# Reshaping a helical minibinder against a DUF4183 protein

The surface that the binder covered was made of loops and neighboring strands, where exposed isoleucines, prolines and a tyrosine lay among polar and charged side chains. It belonged to a DUF4183 domain-containing protein from Bacillaceae. The structures were computed, and every statement about binding is a prediction drawn from a modeled interface, with nothing measured.

Target sequence: MNNNFCYCPPVPPTPPPPSNVLKAETSQYTAISDGVKTVYTNQDKVPEYSTSDILNPNDVSYINLFINGILQPATIYNVQPGSLQLLVDQSDIPRNGVPIILQFIKILSN

Starting binder sequence: MSIIEVIRIMTSFVDEFRDRLEERGSDKILEVLAVGQELNRLAQEALRNGISEDDFRRRAQEIVDRYLS

Computed backbone of the complex, before any changes:
Amino acid sequence: MNNNFCYCPPVPPTPPPPSNVLKAETSQYTAISDGVKTVYTNQDKVPEYSTSDILNPNDVSYINLFINGILQPATIYNVQPGSLQLLVDQSDIPRNGVPIILQFIKILSN
Amino acid sequence: MSIIEVIRIMTSFVDEFRDRLEERGSDKILEVLAVGQELNRLAQEALRNGISEDDFRRRAQEIVDRYLS
């Protein structure tokens, strides 16, 4: 039976503990309402205010929708690759000129 | 107030703000988005703390007035 005694040299500086904050990548699709449409596609993209098309929801962690800058509940819209559908009554259709923004968030793994 | 009622109130304030910007010949999307963001913060406080509709509307008007001044 071999009992080893280890020399304990001076401990080198301990690196800081890894952060438990995950990084995220974000992108934005922006369109402008015409006062009547409830379906938005990549053809409706305003390039000056967008960094992406309408992404596949399965490729991102979550999505936010802003209408007039106001955050919308997920129950009033549906996203598919290249398509946003608003699930709203006629009286809730955004007015002409209203900005429609989809924000896509991809949370990265360590 | 329900979240849907709060959103409808906020929408009315932002739509009026956009109408006032258009009257001035100014249509600044960034200011519209900034007002919307402040209203989102107010809505979160209202839903958490039970602020009355009248108080919510008064505070929303103060936000809009600041951007119109």
């Amino acid at each position: 039976m071999n009992n080893n005694f280890c020399y304990c040299p001076p401990v080198p500086p301990t690196p800081p503990p890894p952060s438990n904050v995950l990084k995220a990548e974000t992108s934005q699709y922006t369109a402008i309402s015409d006062g009547v449409k409830t379906v938005y596609t990549n053809q409706d993209k305003v390039p000056e205010y967008s960094t992406s098309d309408i992404l596949n929801p399965n490729d991102v962690s979550y999505i936010n929708l802003f209408i007039n800058g106001i955050l919308q509940p997920a129950t009033i819209y549906n996203v598919q690759p290249g398509s946003l559908q608003l699930l709203v009554d006629q009286s809730d259709i955004p007015r002409n000129g209203v900005p429609i923004i989809l924000q896509f968030i991809k949370i990265l793994s360590n | 107030m329900s979240i849907i009622e709060v959103i409808r109130i906020m929408t009315s304030f932002v739509d009026e703000f956009r109408d006032r910007l258009e009257e001035r010949g100014s249509d600044k999307i960034l200011e519209v988005l900034a007002v919307g963001q402040e209203l989102n913060r107010l809505a979160q406080e209202a839903l958490r703390n039970g602020i009355s509709e009248d108080d919510f509307r008064r505070r929303a008007q103060e936000i809009v007035d600041r951007y119109l001044s």

The 69-residue binder met the target with its first two helices. Helix 1 ran along the target's N68–P73 loop and reached D92, R95 and V98. Helix 2 touched the same loop, along with the target's Y49, P99 and I101. Each round made one mutation in the best design so far.

## Round 1: I7->R

I7->R probably left the binder gripping the target far less tightly. In helix 1, I7 had rested against the target's P73, a nonpolar ring well suited to a branched hydrocarbon side chain. Arginine brought extra length and a charge that is costly to bury. No reliable model of the complex emerged, so a mismatch could only be inferred.

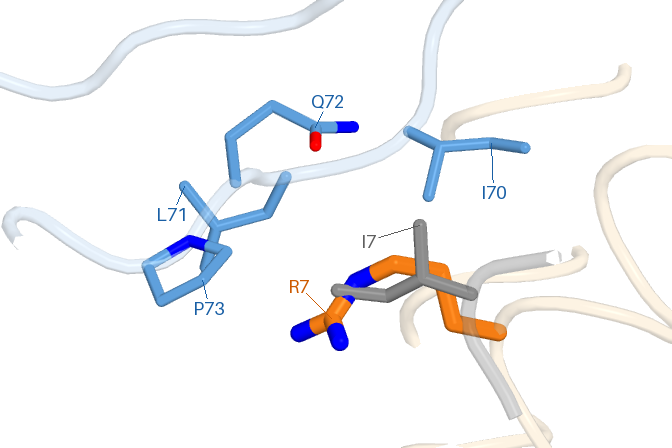
I7->R beside the target's I70, L71, Q72 and P73, with the old side chain in gray, the new one in orange and target residues in blue. Each close-up shows one of several predicted models, with close polar atoms joined by dashes; the discussion ignores those that don't recur across predictions.

## Round 2: I7->K

The binder bearing I7->K was predicted to engage the target much less tightly than the best design so far, still the starting sequence. Lysine is slimmer than arginine, yet it too yielded no dependable bound structure. The patch at the target's P73 seemed ill suited to a long, charged side chain.

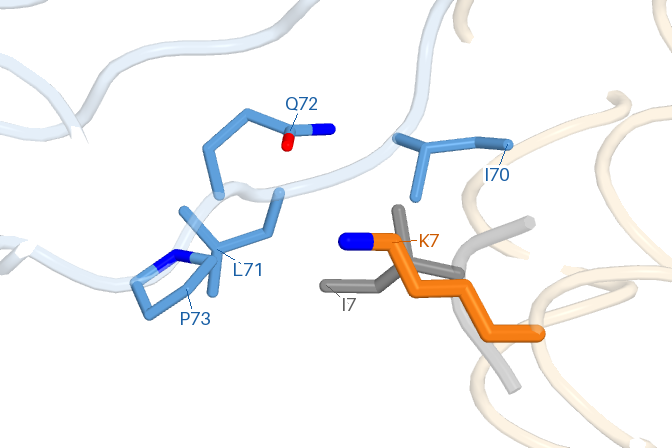
I7->K near the target's I70, L71, Q72 and P73.

## Round 3: V14->H

For V14->H, the prediction was greatly weakened binding. The binder's V14, further along helix 1, had nestled against the target's N68 and I70. Histidine's larger, polar ring may not have fitted that space, although the variant's placement was too uncertain to show it.

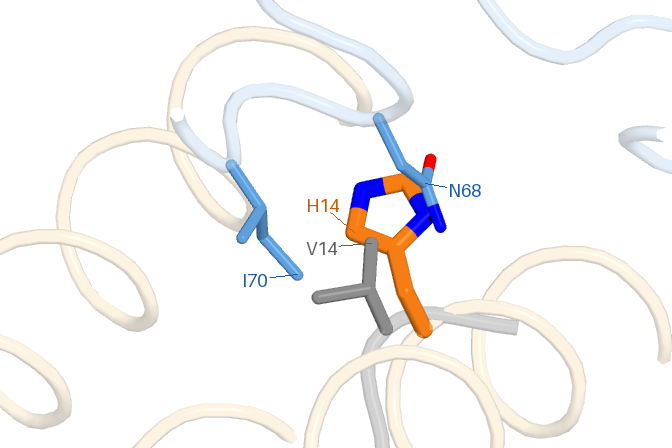
V14->H beside the target's N68 and I70.

## Round 4: T11->D

The T11->D variant outperformed the best design so far in predicted binding. Threonine in helix 1 had only grazed the target's N68 and I70, whereas aspartate formed a hydrogen bond to N68. A carboxylate is a good acceptor for an asparagine's amide hydrogens, and this pairing plausibly supplied the gain. The mutation was carried forward.

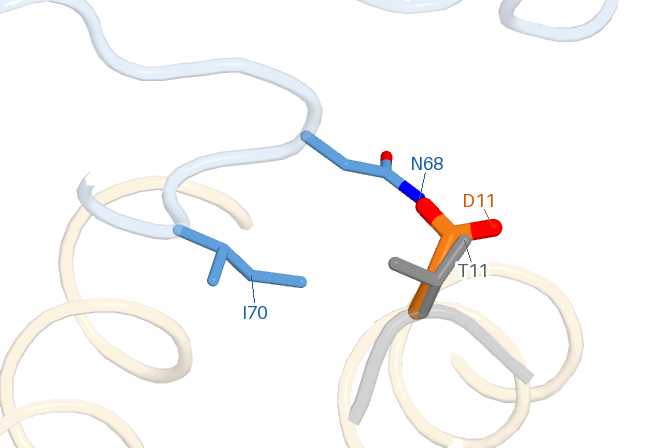
T11->D with the target's N68 and I70.

## Round 5: V32->P

After V32->P, the binder was expected to hold the target more loosely than the best design so far. V32 in helix 2 had leaned on the target's N68 and P99, but proline only brushed N68. Elsewhere, the binder's V14 lost the target's I70, and its R18 traded a hydrogen bond to the N96 backbone for one to N68. Lost packing was a likely cause, perhaps alongside proline's tendency to distort helices.

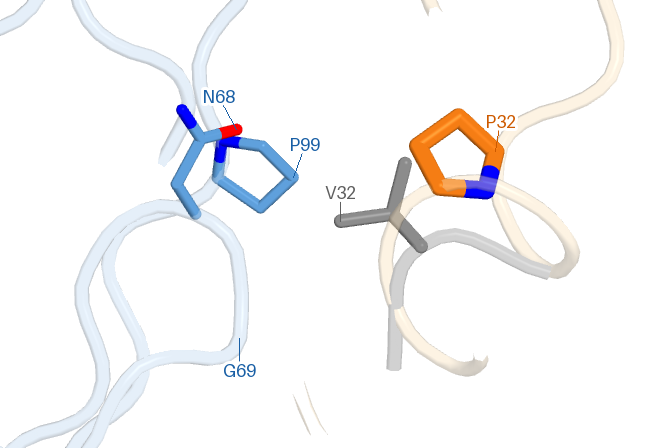
V32->P near the target's N68, G69 and P99.

## Round 6: D15->Y

With D15->Y, the modeled association deteriorated sharply. D15 in helix 1 had hydrogen-bonded to the target's N68 and formed a salt bridge with R95. Tyrosine lay against N68, R95 and V98 and bonded to the R95 backbone, but kept neither original polar link. The binder's L33 gained contact with P99, while its R18 lost the N96 backbone. Added packing apparently could not replace a small, well-placed polar group.

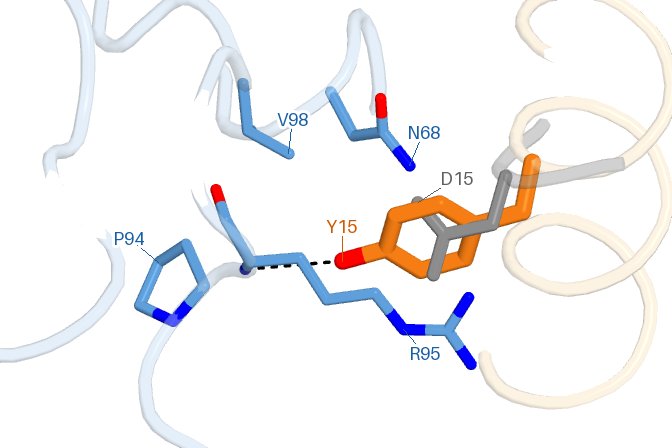
D15->Y among the target's N68, P94, R95 and V98.

## Round 7: V32->A

V32->A probably left the binder attached far less tightly. Alanine's methyl group scarcely reached the target's N68 and missed P99, and the binder's R18 again lost its bond to the N96 backbone. Since alanine suits helices, the simplest explanation covering both mutations here was the loss of valine's packing. The contacts did not explain why alanine fared worse than proline.

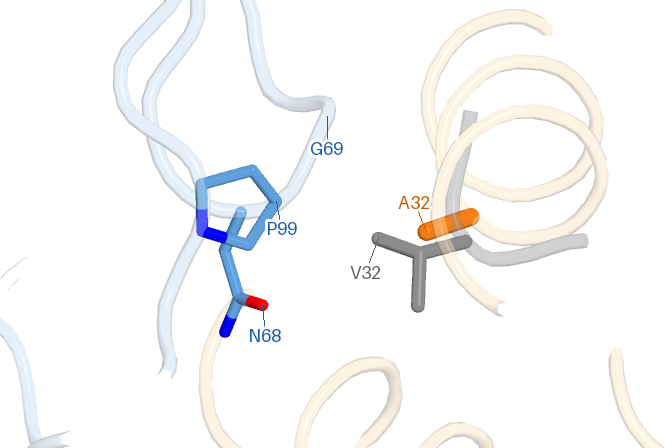
V32->A near the target's N68, G69 and P99.

## Round 8: F56->L

The binder bearing F56->L was predicted to engage the target more tightly than the best design so far. Position 56 lay in helix 3, where neither phenylalanine nor leucine made lasting contact with the target, so the interface offered no explanation. The smaller side chain may have altered how the binder's helices settled together. L56 was kept alongside D11.

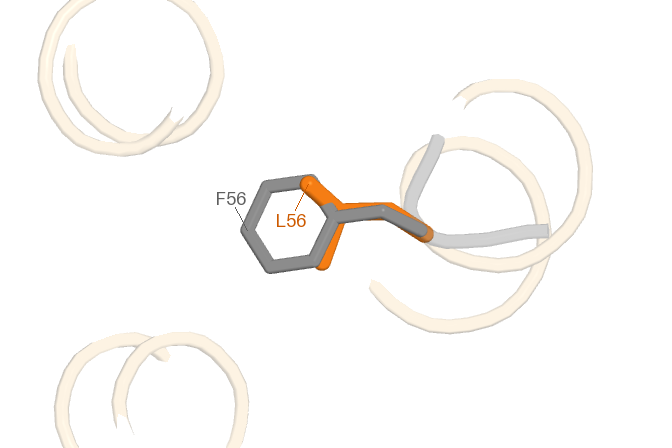
F56->L, with no target residue close enough to be drawn.

## Round 9: I29->F

For I29->F, the prediction was strengthened binding. Isoleucine in helix 2 had touched the target's Y49 and P99, and phenylalanine kept both while extending to the target's I32. A broad aromatic ring plausibly covered this largely nonpolar patch more fully.

Helix 1 contacts changed too. The binder's I3 reached P73, and its V14 lost I70. Its R18 exchanged the N96 backbone for a hydrogen bond to N68 and no longer sat near the target's like-charged R95, which may also have helped. F29 joined D11 and L56 in the best design so far.

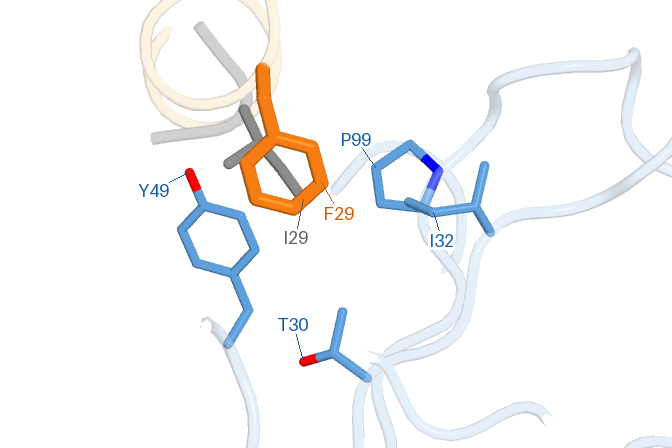
I29->F with the target's T30, I32, Y49 and P99.

## Round 10: D15->F

The D15->F variant badly underperformed the best design so far in predicted binding. Phenylalanine lay against the target's R95 and V98 but could supply neither the hydrogen bond to N68 nor the salt bridge. The binder's I7 lost P73, and its R18 left N68 and V98 for the N96 backbone. As with tyrosine, a bulky ring seemed to disrupt this polar cluster.

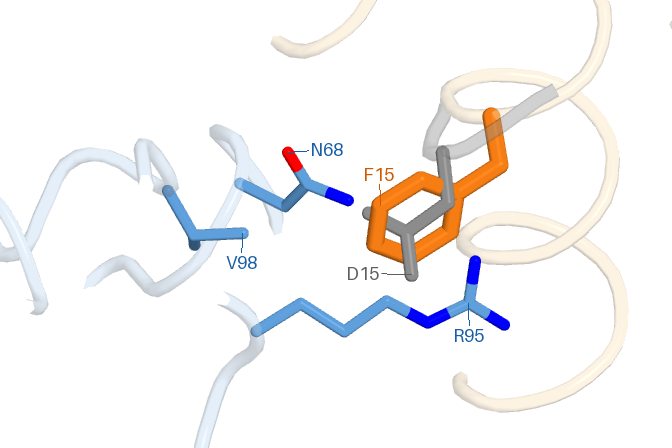
D15->F beside the target's N68, R95 and V98.

## Round 11: M10->V

After M10->V, the binder was expected to hold the target about as tightly as the best design so far. Methionine and valine both met the target's I70 from helix 1, suggesting that a shorter nonpolar side chain sufficed. M10 was retained.

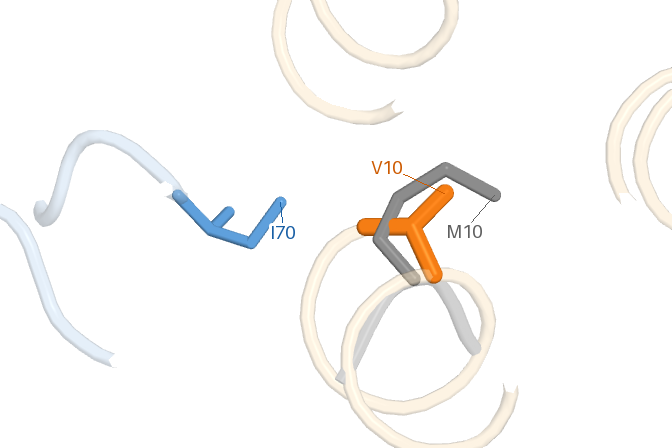
M10->V against the target's I70.

## Round 12: I3->E

With I3->E, the modeled association seemed to hold. Near the start of helix 1, glutamate touched the target's P73 as isoleucine had, although the binder's I7 lost contact with Q72. Its methylene groups could presumably meet the proline while the charge stayed in water. The mutation was not adopted.

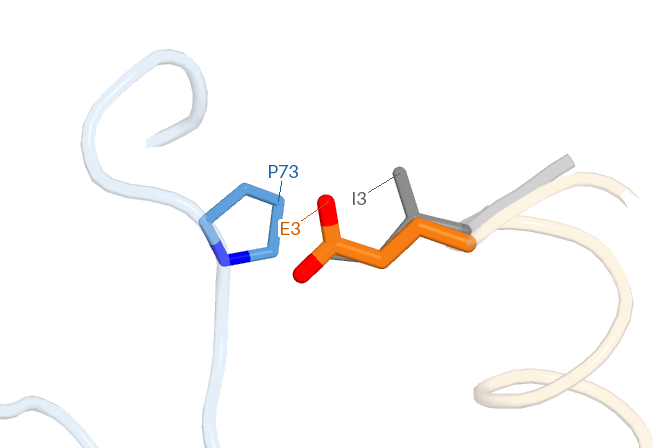
I3->E beside the target's P73.

## Round 13: I7->Y

I7->Y probably left the binder clinging far less tightly. By this stage, I7 fitted against the target's I70, Q72 and P73, and tyrosine in its place gave no trustworthy complex. Because tyrosine is uncharged, charge alone could not account for all the losses here. Arginine, lysine and tyrosine are each longer than isoleucine and polar at the tip, which suggested a snug, nonpolar site.

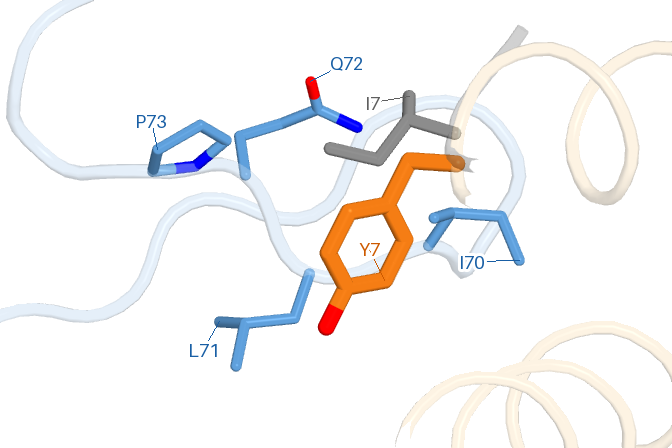
I7->Y near the target's I70, L71, Q72 and P73.

## Round 14: D11->M

The binder bearing D11->M was predicted to engage the target less tightly than the best design so far. Methionine spread across the target's I67, N68 and I70 but gave up the hydrogen bond to N68. The binder's R18 also lost its N68 bond, meeting the G97 backbone and returning near the positive R95. Its V14 regained I70, while its I3 lost P73. Taken with the original threonine, this suggested that bonding to N68 was worth more here than added packing.

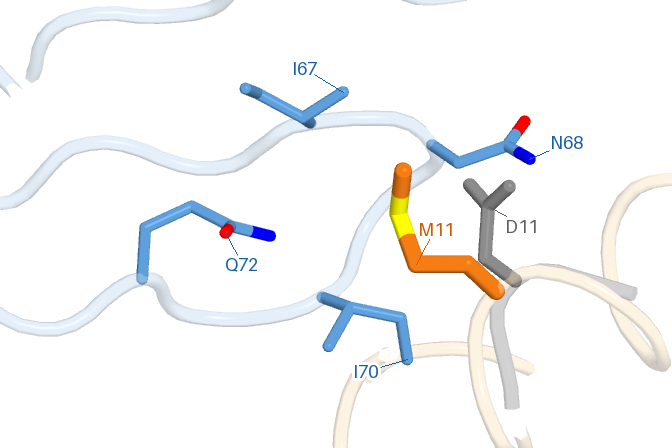
D11->M among the target's I67, N68, I70 and Q72.

## Round 15: D15->N

For D15->N, the prediction was essentially unchanged binding. Asparagine preserved the hydrogen bond to the target's N68 and the packing against R95, losing only the salt bridge. The aromatic mutations had therefore probably suffered more from their bulk or the missing N68 bond than from the missing charge. D15 stayed in place.

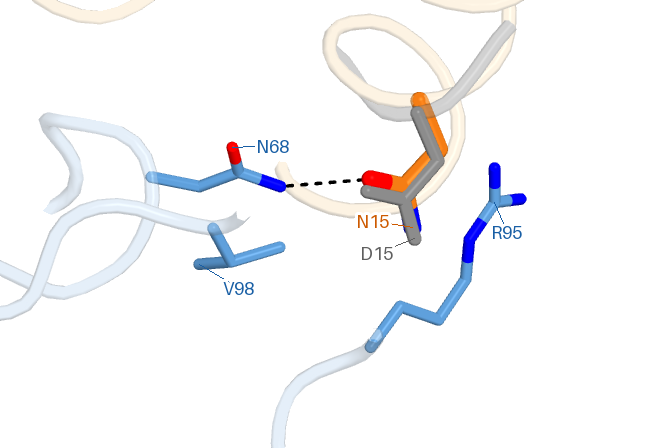
D15->N with the target's N68, R95 and V98.

## Round 16: I3->V

The I3->V variant paralleled the best design so far in predicted binding. Valine, one carbon smaller, still touched the target's P73. Together with the glutamate result, this pointed to a tolerant position at the edge of the interface. I3 was retained.

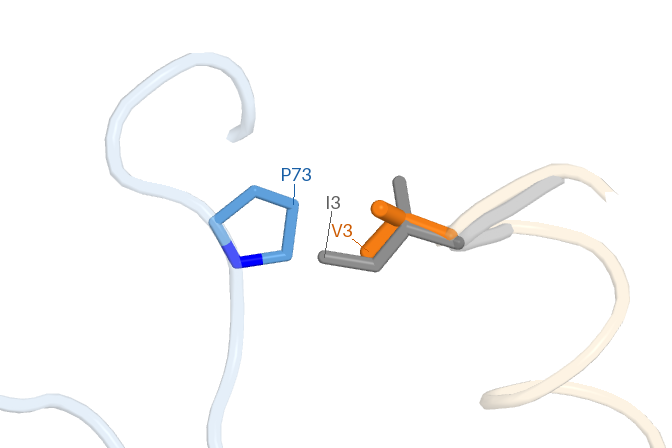
I3->V beside the target's P73.

## The final design

The best design overall combined T11->D, F56->L and I29->F. It was predicted to bind far better than the starting design, and its interface was modeled with confidence.

Final binder sequence: MSIIEVIRIMDSFVDEFRDRLEERGSDKFLEVLAVGQELNRLAQEALRNGISEDDLRRRAQEIVDRYLS

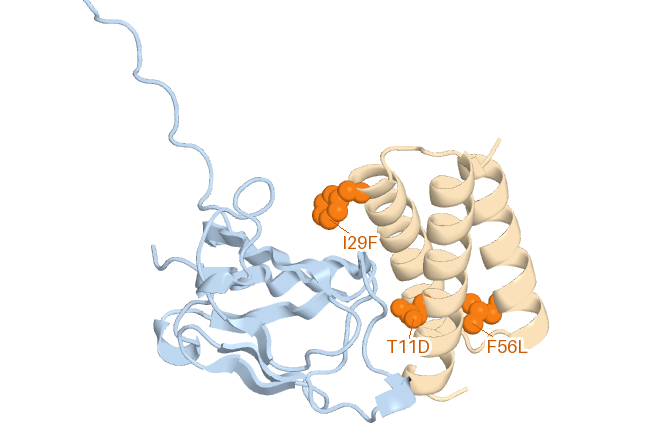
The whole final complex, with the target in pale blue, the binder in pale orange and side chains that differ from the start as orange spheres.

## What this target wants from a binder

The predictions favored small polar side chains around the target's N68: aspartate at binder position 11, and aspartate or asparagine at 15. The binder's R18 also bonded to N68 in the final design. Its salt bridges from R8 to the target's D92 and from D19 to R95 were present at both start and finish, but were never tested by mutation.

Nonpolar contacts were favored when they matched the space available: isoleucine at binder position 7 against the target's I70–P73 stretch, valine at 14, and phenylalanine at 29 over the target's I32, Y49 and P99. Valine was preferred at binder position 32, although it was not among the final design's main contacts. Positions 3 and 10 tolerated the changes tried, and leucine at 56 helped from outside the interface.

The predictions argued against long, polar-tipped side chains at 7, methionine at 11, histidine at 14, aromatic rings at 15, and alanine or proline at 32. Extra packing did not pay when it displaced a hydrogen bond to the target's N68.